# Mutational analysis of a minibinder against a DUF3081 protein

The binder covers a target surface formed by one helix face and the neighbouring strands and loops, where charged side chains border a hydrophobic patch. The target is a DUF3081 domain-containing protein from Gammaproteobacteria, and the binder is a helical design of 92 residues. All structures and shifts in binding are computed predictions, untested by experiment.

Target sequence: MQNLIDAKLLLKVFGIIEQQGQAAITPVGNGFEFKGMQVATGFDGYDLYFFAAGMTLTLGFHQKYHLDATTEQQVDQFIQTLKKIAA

Starting binder: SVVMDIKGWLELAVEFKNEGEKEALIQATKIIINAVAQLSEDELKEMKKEFSQDELKEILRLFERYAREAPGMGDEKALEKAKKLVEELINN

A model of the two together, with the target as the first chain:
């Protein structure tokens, strides 16, 4: 699977949200929320989850992600949210 | 393998360190901590074989930095376990 979103960007965003955000309850458990995105770590300690605009991105094994978007507009919206937070 | 994924995360962590990306470095280090803490005995043998002494020492330095820069993040038990395991790999 080709990665359209850079793992470096994802880790920057995760770190920012975790350190600057507020505690939140996410669909997969306790996490953090900042600027319209929630993040959480899976129970294994290295699967990362990102939630925004009704979409979920999972970054996992081999630094590959899955985003459950169904349209290119949804993908672009998710990417713009990531970039806004990373700015 | 999990061990080879840890090596990949170490490489990325070093990149973040060199670029001054502190938040990303903390997160990459956290991933390494939790993965190491969960390694089986067979995976630890693989890690000893696949990692150089310099790479293992770099991991320890990242763990020590994480302890200073990210206190209270709730993974102190995993950090202590991961640190002991890497020290054993260096010394044995």
């Amino acid at each position: 699977m080709q990665n359209l979103i850079d793992a470096k960007l994802l880790l920057k965003v995760f770190g920012i949200i975790e350190q600057q955000g507020q505690a939140a309850i996410t669909p997969v458990g306790n996490g953090f929320e900042f600027k319209g995105m929630q993040v959480a770590t899976g129970f294994d300690g290295y699967d990362l989850y990102f939630f925004a605009a009704g979409m979920t991105l999972t970054l996992g094994f081999h630094q590959k992600y899955h985003l459950d978007a169904t349209t290119e507009q949804q993908v672009d919206q998710f990417i713009q949210t990531l970039k806004k937070i990373a700015a | 393998s999990v061990v080879m994924d840890i090596k990949g995360w170490l490489e990325l962590a070093v990149e973040f360190k060199n670029e001054g990306e502190k938040e990303a470095l903390i997160q990459a280090t956290k991933i390494i901590i939790n993965a190491v803490a969960q390694l089986s005995e067979d995976e630890l043998k693989e890690m000893k074989k696949e990692f150089s002494q310099d790479e293992l020492k770099e991991i320890l330095r990242l763990f020590e930095r994480y302890a200073r820069e990210a206190p209270g993040m709730g993974d102190e038990k995993a950090l202590e376990k991961a640190k002991k395991l890497v020290e054993e790999l260096i010394n044995n």

Binder helix 1 runs past target Lys8, Leu11, Phe61 and His62, while helix 2 reaches from target Gly15 and Glu18 to Tyr46. Each variant is made from, and compared with, the baseline, meaning the best design so far.

1. Mutating aspartate 5 to histidine, glutamate 21 to tyrosine and glutamate 23 to serine leaves predicted binding essentially unchanged, and the baseline stands. In an altered pose, position 5 leaves target Phe61 and His62, and Tyr21 trades a salt bridge to target Lys12 for packing against Gly15, Ile16 and Gln19. Ser23 hydrogen-bonds to target Glu18, so gains may offset losses.

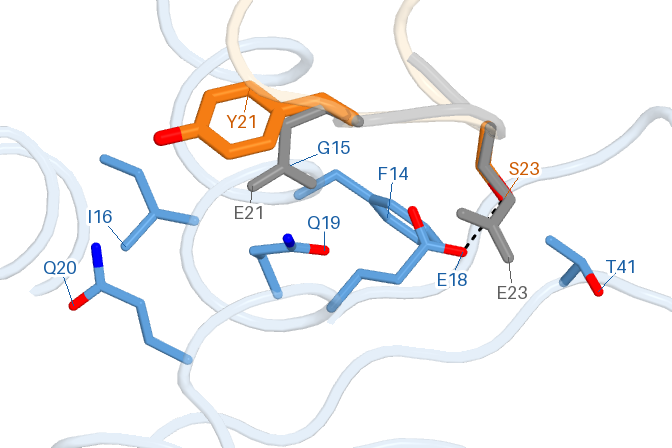
Glutamate 23 to serine and glutamate 21 to tyrosine (old gray, new orange) near target Ile16, Glu18 and Gln19 (blue), with the old binder superposed on the new pose. Only one of the repeated predictions is pictured each time, with dashes for its possible hydrogen bonds; only those that persist from model to model count as bonds in the text.

2. Glutamate 23 to leucine with alanine 24 to aspartate is predicted to weaken binding greatly. No reliable complex emerges. Binder Ala24 lies against target Leu11 and Lys12, where burying a carboxylate is plausibly costly.

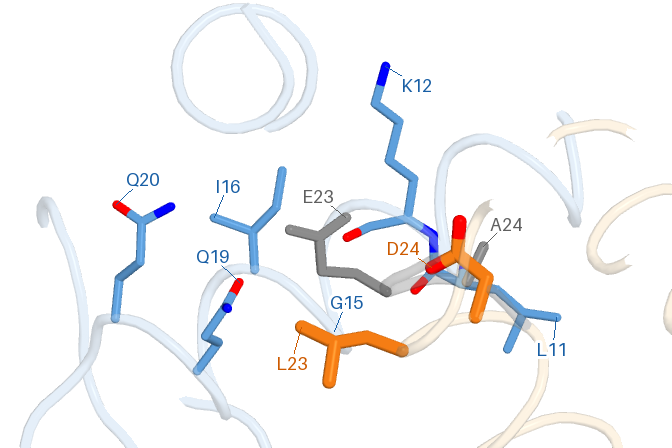
Glutamate 23 to leucine and alanine 24 to aspartate, with target Leu11, Lys12 and Gly15.

3. When aspartate 5, alanine 28 and isoleucine 31 all become leucine, predicted affinity falls. The binder's placement becomes uncertain. Leucine cannot reproduce the hydrogen bond from Asp5 to target His62, although the helix 2 mutations, both near target Leu11, may also contribute.

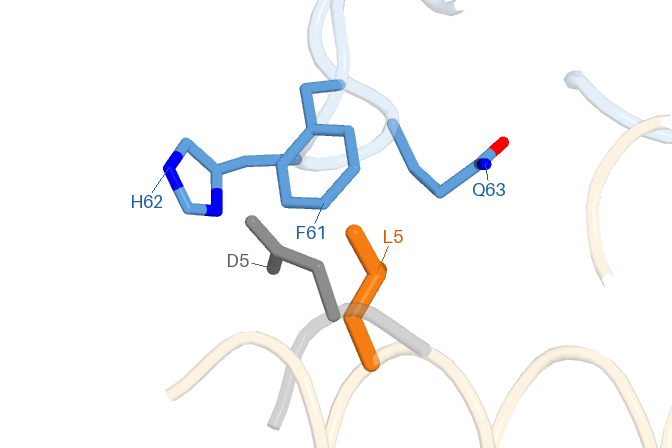
Aspartate 5 to leucine, with target Phe61 and His62.

4. A variant combining phenylalanine 16 to leucine, asparagine 34 to histidine and leucine 85 to arginine is predicted to bind more tightly and becomes the baseline. Leu16 keeps contact with target Lys8 but releases Leu11, His34 still rests on target Gly45, and Arg85 lies outside the interface. Binder Glu15 and Gln27 gain packing against target Lys8 and Leu11 respectively, while some packing elsewhere disappears. The smaller leucine may let its neighbours settle, but its effect is not isolated.

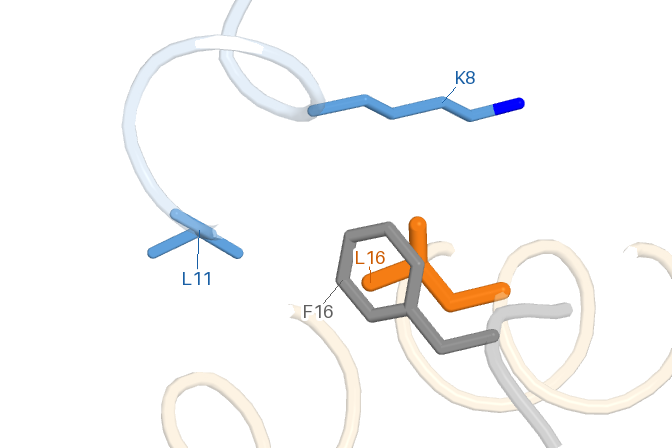
Phenylalanine 16 to leucine, with target Lys8 and Leu11.

5. With aspartate 5 to glutamate, tryptophan 9 to leucine and glutamine 38 to asparagine, predicted binding is reduced. Each position gives up hydrogen bonding to the target: 5 to Tyr46 and His62, 9 to Tyr46, and 38 to the Asp44 backbone. Leu9 also misses target Leu11 and Leu59, and new packing around Phe61 apparently cannot compensate.

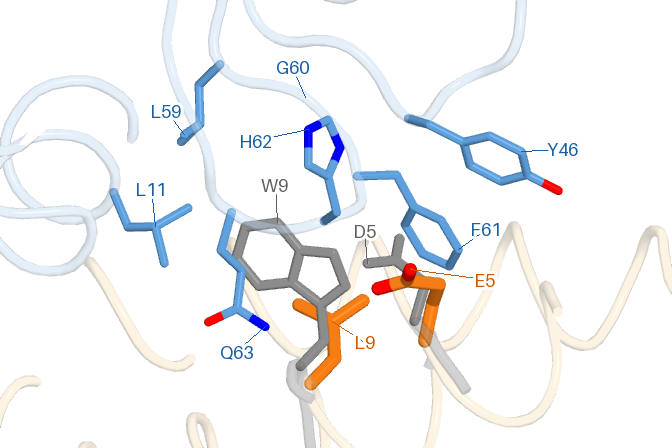
Tryptophan 9 to leucine and aspartate 5 to glutamate, with target Tyr46, Phe61 and His62.

6. Leucine 12 to phenylalanine, alanine 24 to glutamine and glutamine 27 to phenylalanine together make predicted affinity fall steeply. The complex cannot be modelled with confidence. All three enlarge side chains already touching the target helix, which suggests crowding, and phenylalanine cannot supply the hydrogen bond from Gln27 to target Glu18.

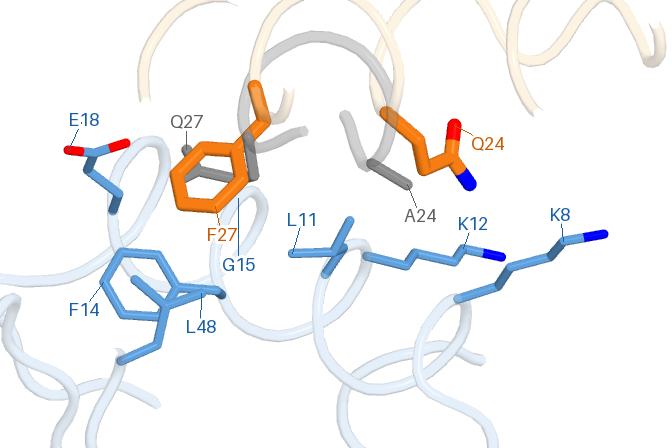
Glutamine 27 to phenylalanine and alanine 24 to glutamine, with target Leu11, Phe14 and Glu18.

7. Changing aspartate 5 to histidine, glutamate 23 to aspartate and alanine 35 to threonine is predicted to weaken binding sharply. His5 still hydrogen-bonds to target His62, but no longer to its backbone or to Tyr46. Thr35 only grazes that tyrosine, and although Asp23 stays on target Gly15, binder Ala24 loses target Lys12. Small losses along both helices may add up.

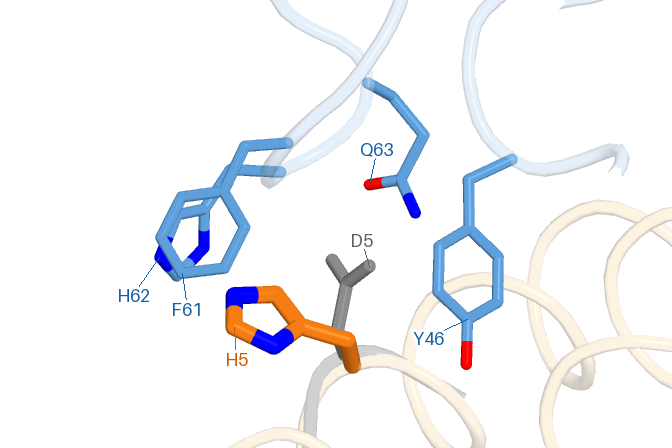
Aspartate 5 to histidine, with target Tyr46, Phe61 and His62.

8. After lysine 30 to arginine and proline 71 to glycine, predicted affinity rises, and both are carried forward. Arg30 preserves the salt bridge to target Glu18, while loop position 71 stays off the target. Arginine's broad guanidinium group may suit the carboxylate, or glycine may relax the loop, but the contacts do not explain the gain.

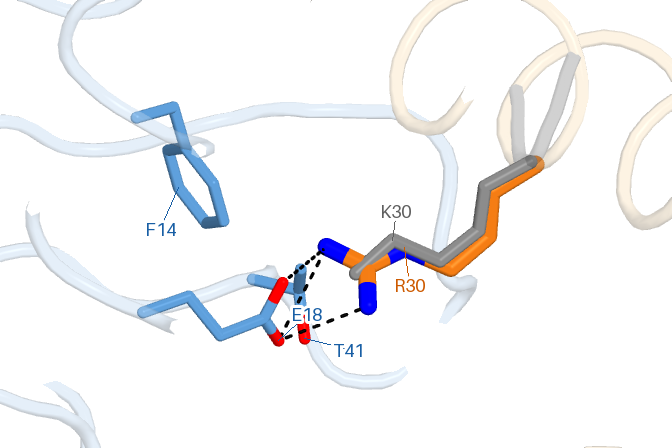
Lysine 30 to arginine, with target Phe14 and Glu18.

9. Pairing glutamate 21 to aspartate with isoleucine 31 to arginine leaves predicted binding greatly reduced. The shorter Asp21 loses the salt bridge to target Lys12. Ile31 lies against target Tyr46 and Leu48; arginine there reaches the target backbone at Tyr46 and Gly60, but its hydrogen bonds probably cannot repay burying a charge.

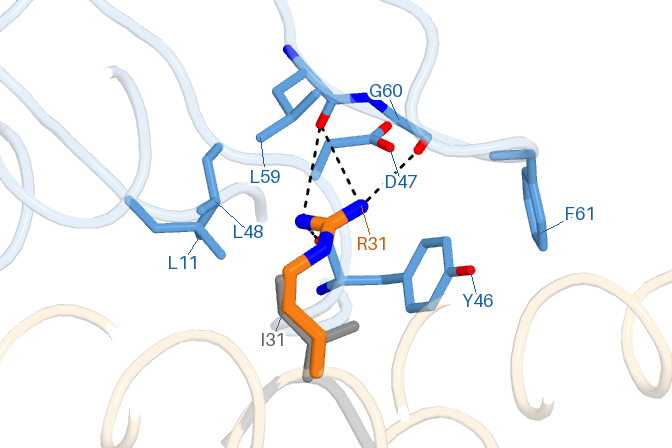
Isoleucine 31 to arginine, with target Tyr46, Leu48 and Gly60.

10. The variant carrying tryptophan 9 to phenylalanine, leucine 16 to tyrosine and arginine 30 to lysine is predicted to bind far more weakly. Phe9 exchanges target Leu59 for Phe61, and binder Ile31 shifts from target Tyr46 and Leu48 to the same ring. This rearrangement seems to outweigh new hydrogen bonds from Tyr16 to the target backbone at Ala7 and Lys8. Lys30 retains the salt bridge.

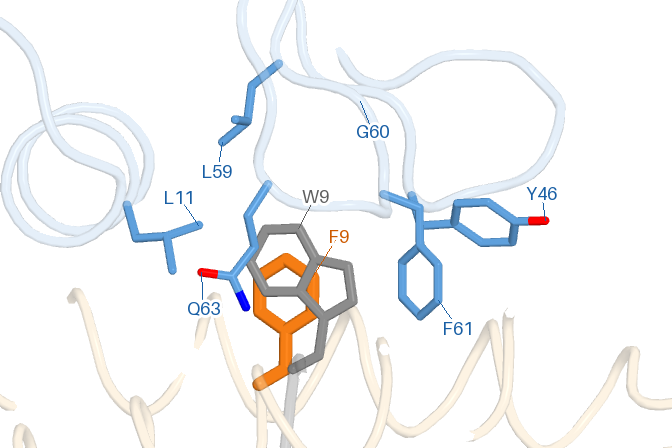
Tryptophan 9 to phenylalanine, with target Leu11, Leu59 and Phe61.

11. Valine 2 to lysine, alanine 67 to arginine and leucine 89 to isoleucine are together predicted to strengthen binding and enter the baseline. Where Val2 has by now no persistent contact, Lys2 lies along target Phe61 and hydrogen-bonds to Tyr46, as suits a long chain with a polar tip. The other mutations make no lasting contact, but could act through the fold.

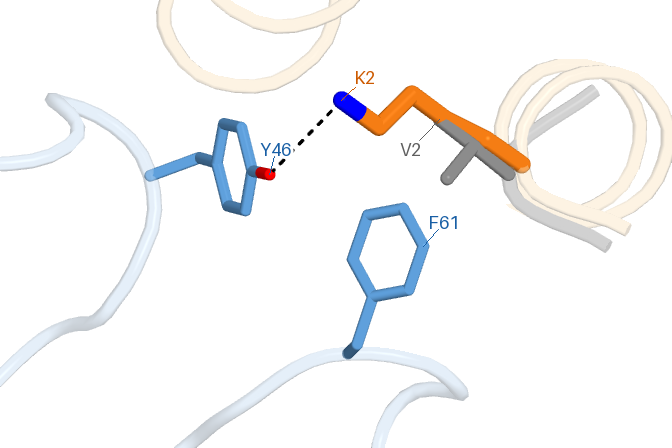
Valine 2 to lysine, with target Tyr46 and Phe61.

12. With glutamate 23 to tyrosine, alanine 24 to tryptophan and alanine 28 to valine, predicted affinity falls sharply. No dependable binding mode is found. Helix 2 approaches target Leu11, Lys12 and Gly15 closely here, probably leaving too little room for tryptophan.

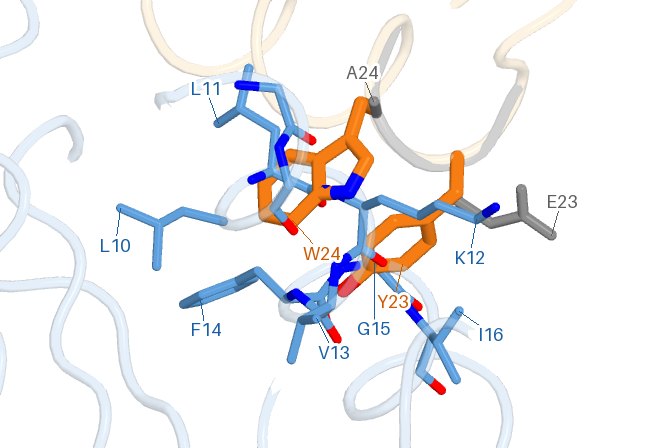
Alanine 24 to tryptophan and glutamate 23 to tyrosine, superposed on the earlier pose, with target Leu11, Lys12 and Gly15.

13. Aspartate 5 to asparagine, alanine 24 to isoleucine and alanine 28 to phenylalanine are predicted to weaken binding severely. The pose is again unresolved. Every replacement of binder Ala24 shares this result, suggesting a need for a small residue, though none is tested alone.

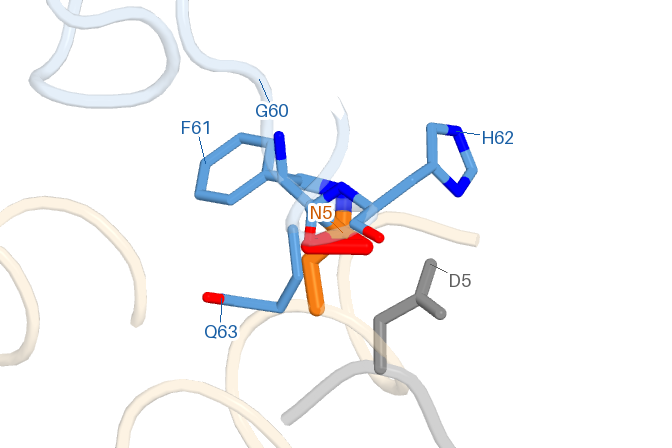
Aspartate 5 to asparagine, with target Phe61 and His62.

14. On mutating aspartate 5 to glutamate, glutamate 19 to asparagine and alanine 35 to lysine, predicted binding is much reduced. Glu5 remains on target Phe61 and His62, and Lys35 on target Tyr46. However, salt bridges from position 19 to target Lys8 and from Glu21 to target Lys12 vanish, making lost charge pairing a likely cause.

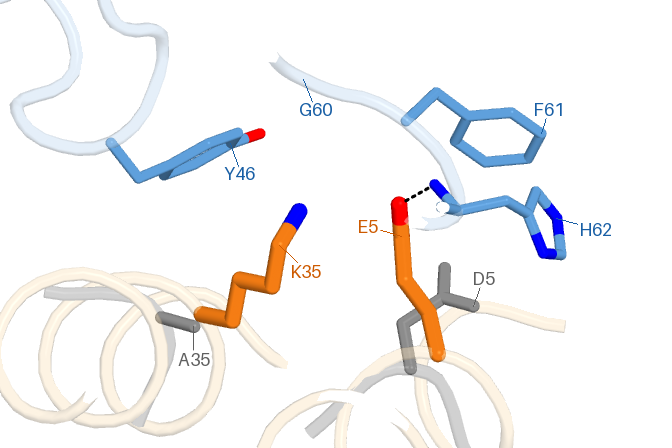
Aspartate 5 to glutamate and alanine 35 to lysine, with target Tyr46 and His62.

15. Lysine 2 to arginine, leucine 12 to arginine and arginine 30 to glycine give a variant predicted to bind much more weakly. Position 2 keeps its contacts, but Gly30 cannot pair with target Glu18. Arg12 hydrogen-bonds to target Gln63 and leaves Lys8, which also parts from binder Glu15, perhaps because the added positive charge repels the lysine.

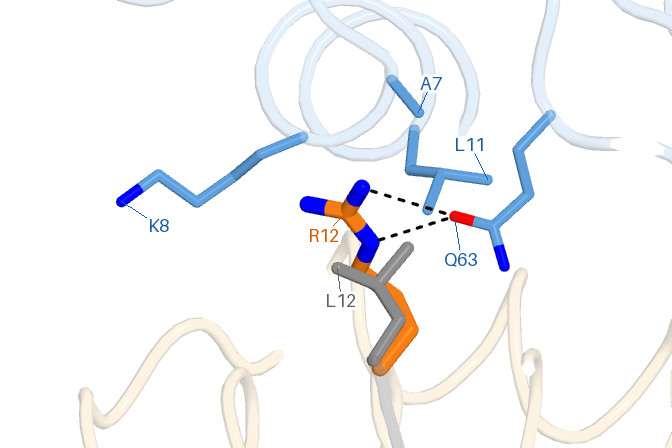
Leucine 12 to arginine, with target Lys8 and Gln63.

16. When methionine 4, lysine 22 and lysine 45 all become glutamate, predicted binding is improved, and the mutations are kept. Glu4 merely brushes target His62, and the others make no stable contact, so direct interactions explain little. A more negative binder may better complement target Lys8 and Lys12.

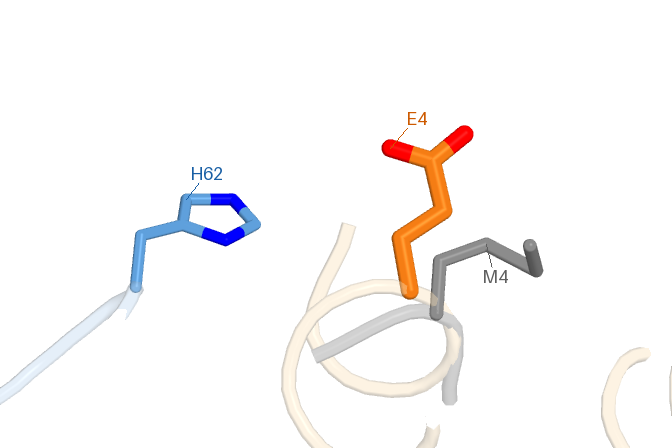
Methionine 4 to glutamate, with target His62.

Variant 16, which also inherits the mutations of variants 4, 8 and 11, is the best design. Its interface is confidently modelled, and it is predicted to bind far more tightly than the start.

Final binder: SKVEDIKGWLELAVELKNEGEEEALIQATRIIIHAVAQLSEDELEEMKKEFSQDELKEILRLFERYRREAGGMGDEKALEKAKKRVEEIINN

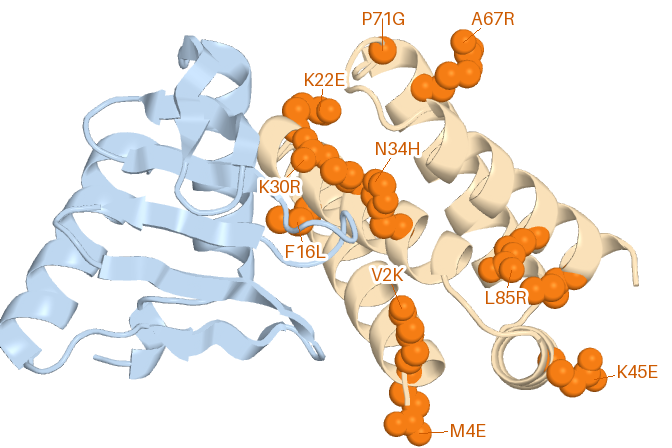
The final complex, with the target pale blue, the binder pale orange and side chains differing from the start as orange spheres.

Although inferred from grouped mutations, the predictions favor a hydrophobic centre: binder Trp9 against target Leu11 and Leu59, Ile31 against target Tyr46 and Leu48, leucines at 12 and 16, and small alanines at 24 and 35. Around it, they favor hydrogen bonds from binder Asp5, Gln27 and Gln38, glutamates at 15, 19 and 21 facing target Lys8 and Lys12, and Arg30 facing target Glu18. They disfavor bulk or charge at binder position 24, positive charge at 12 or 31, a smaller residue at 9, and shortening the side chains that form salt bridges.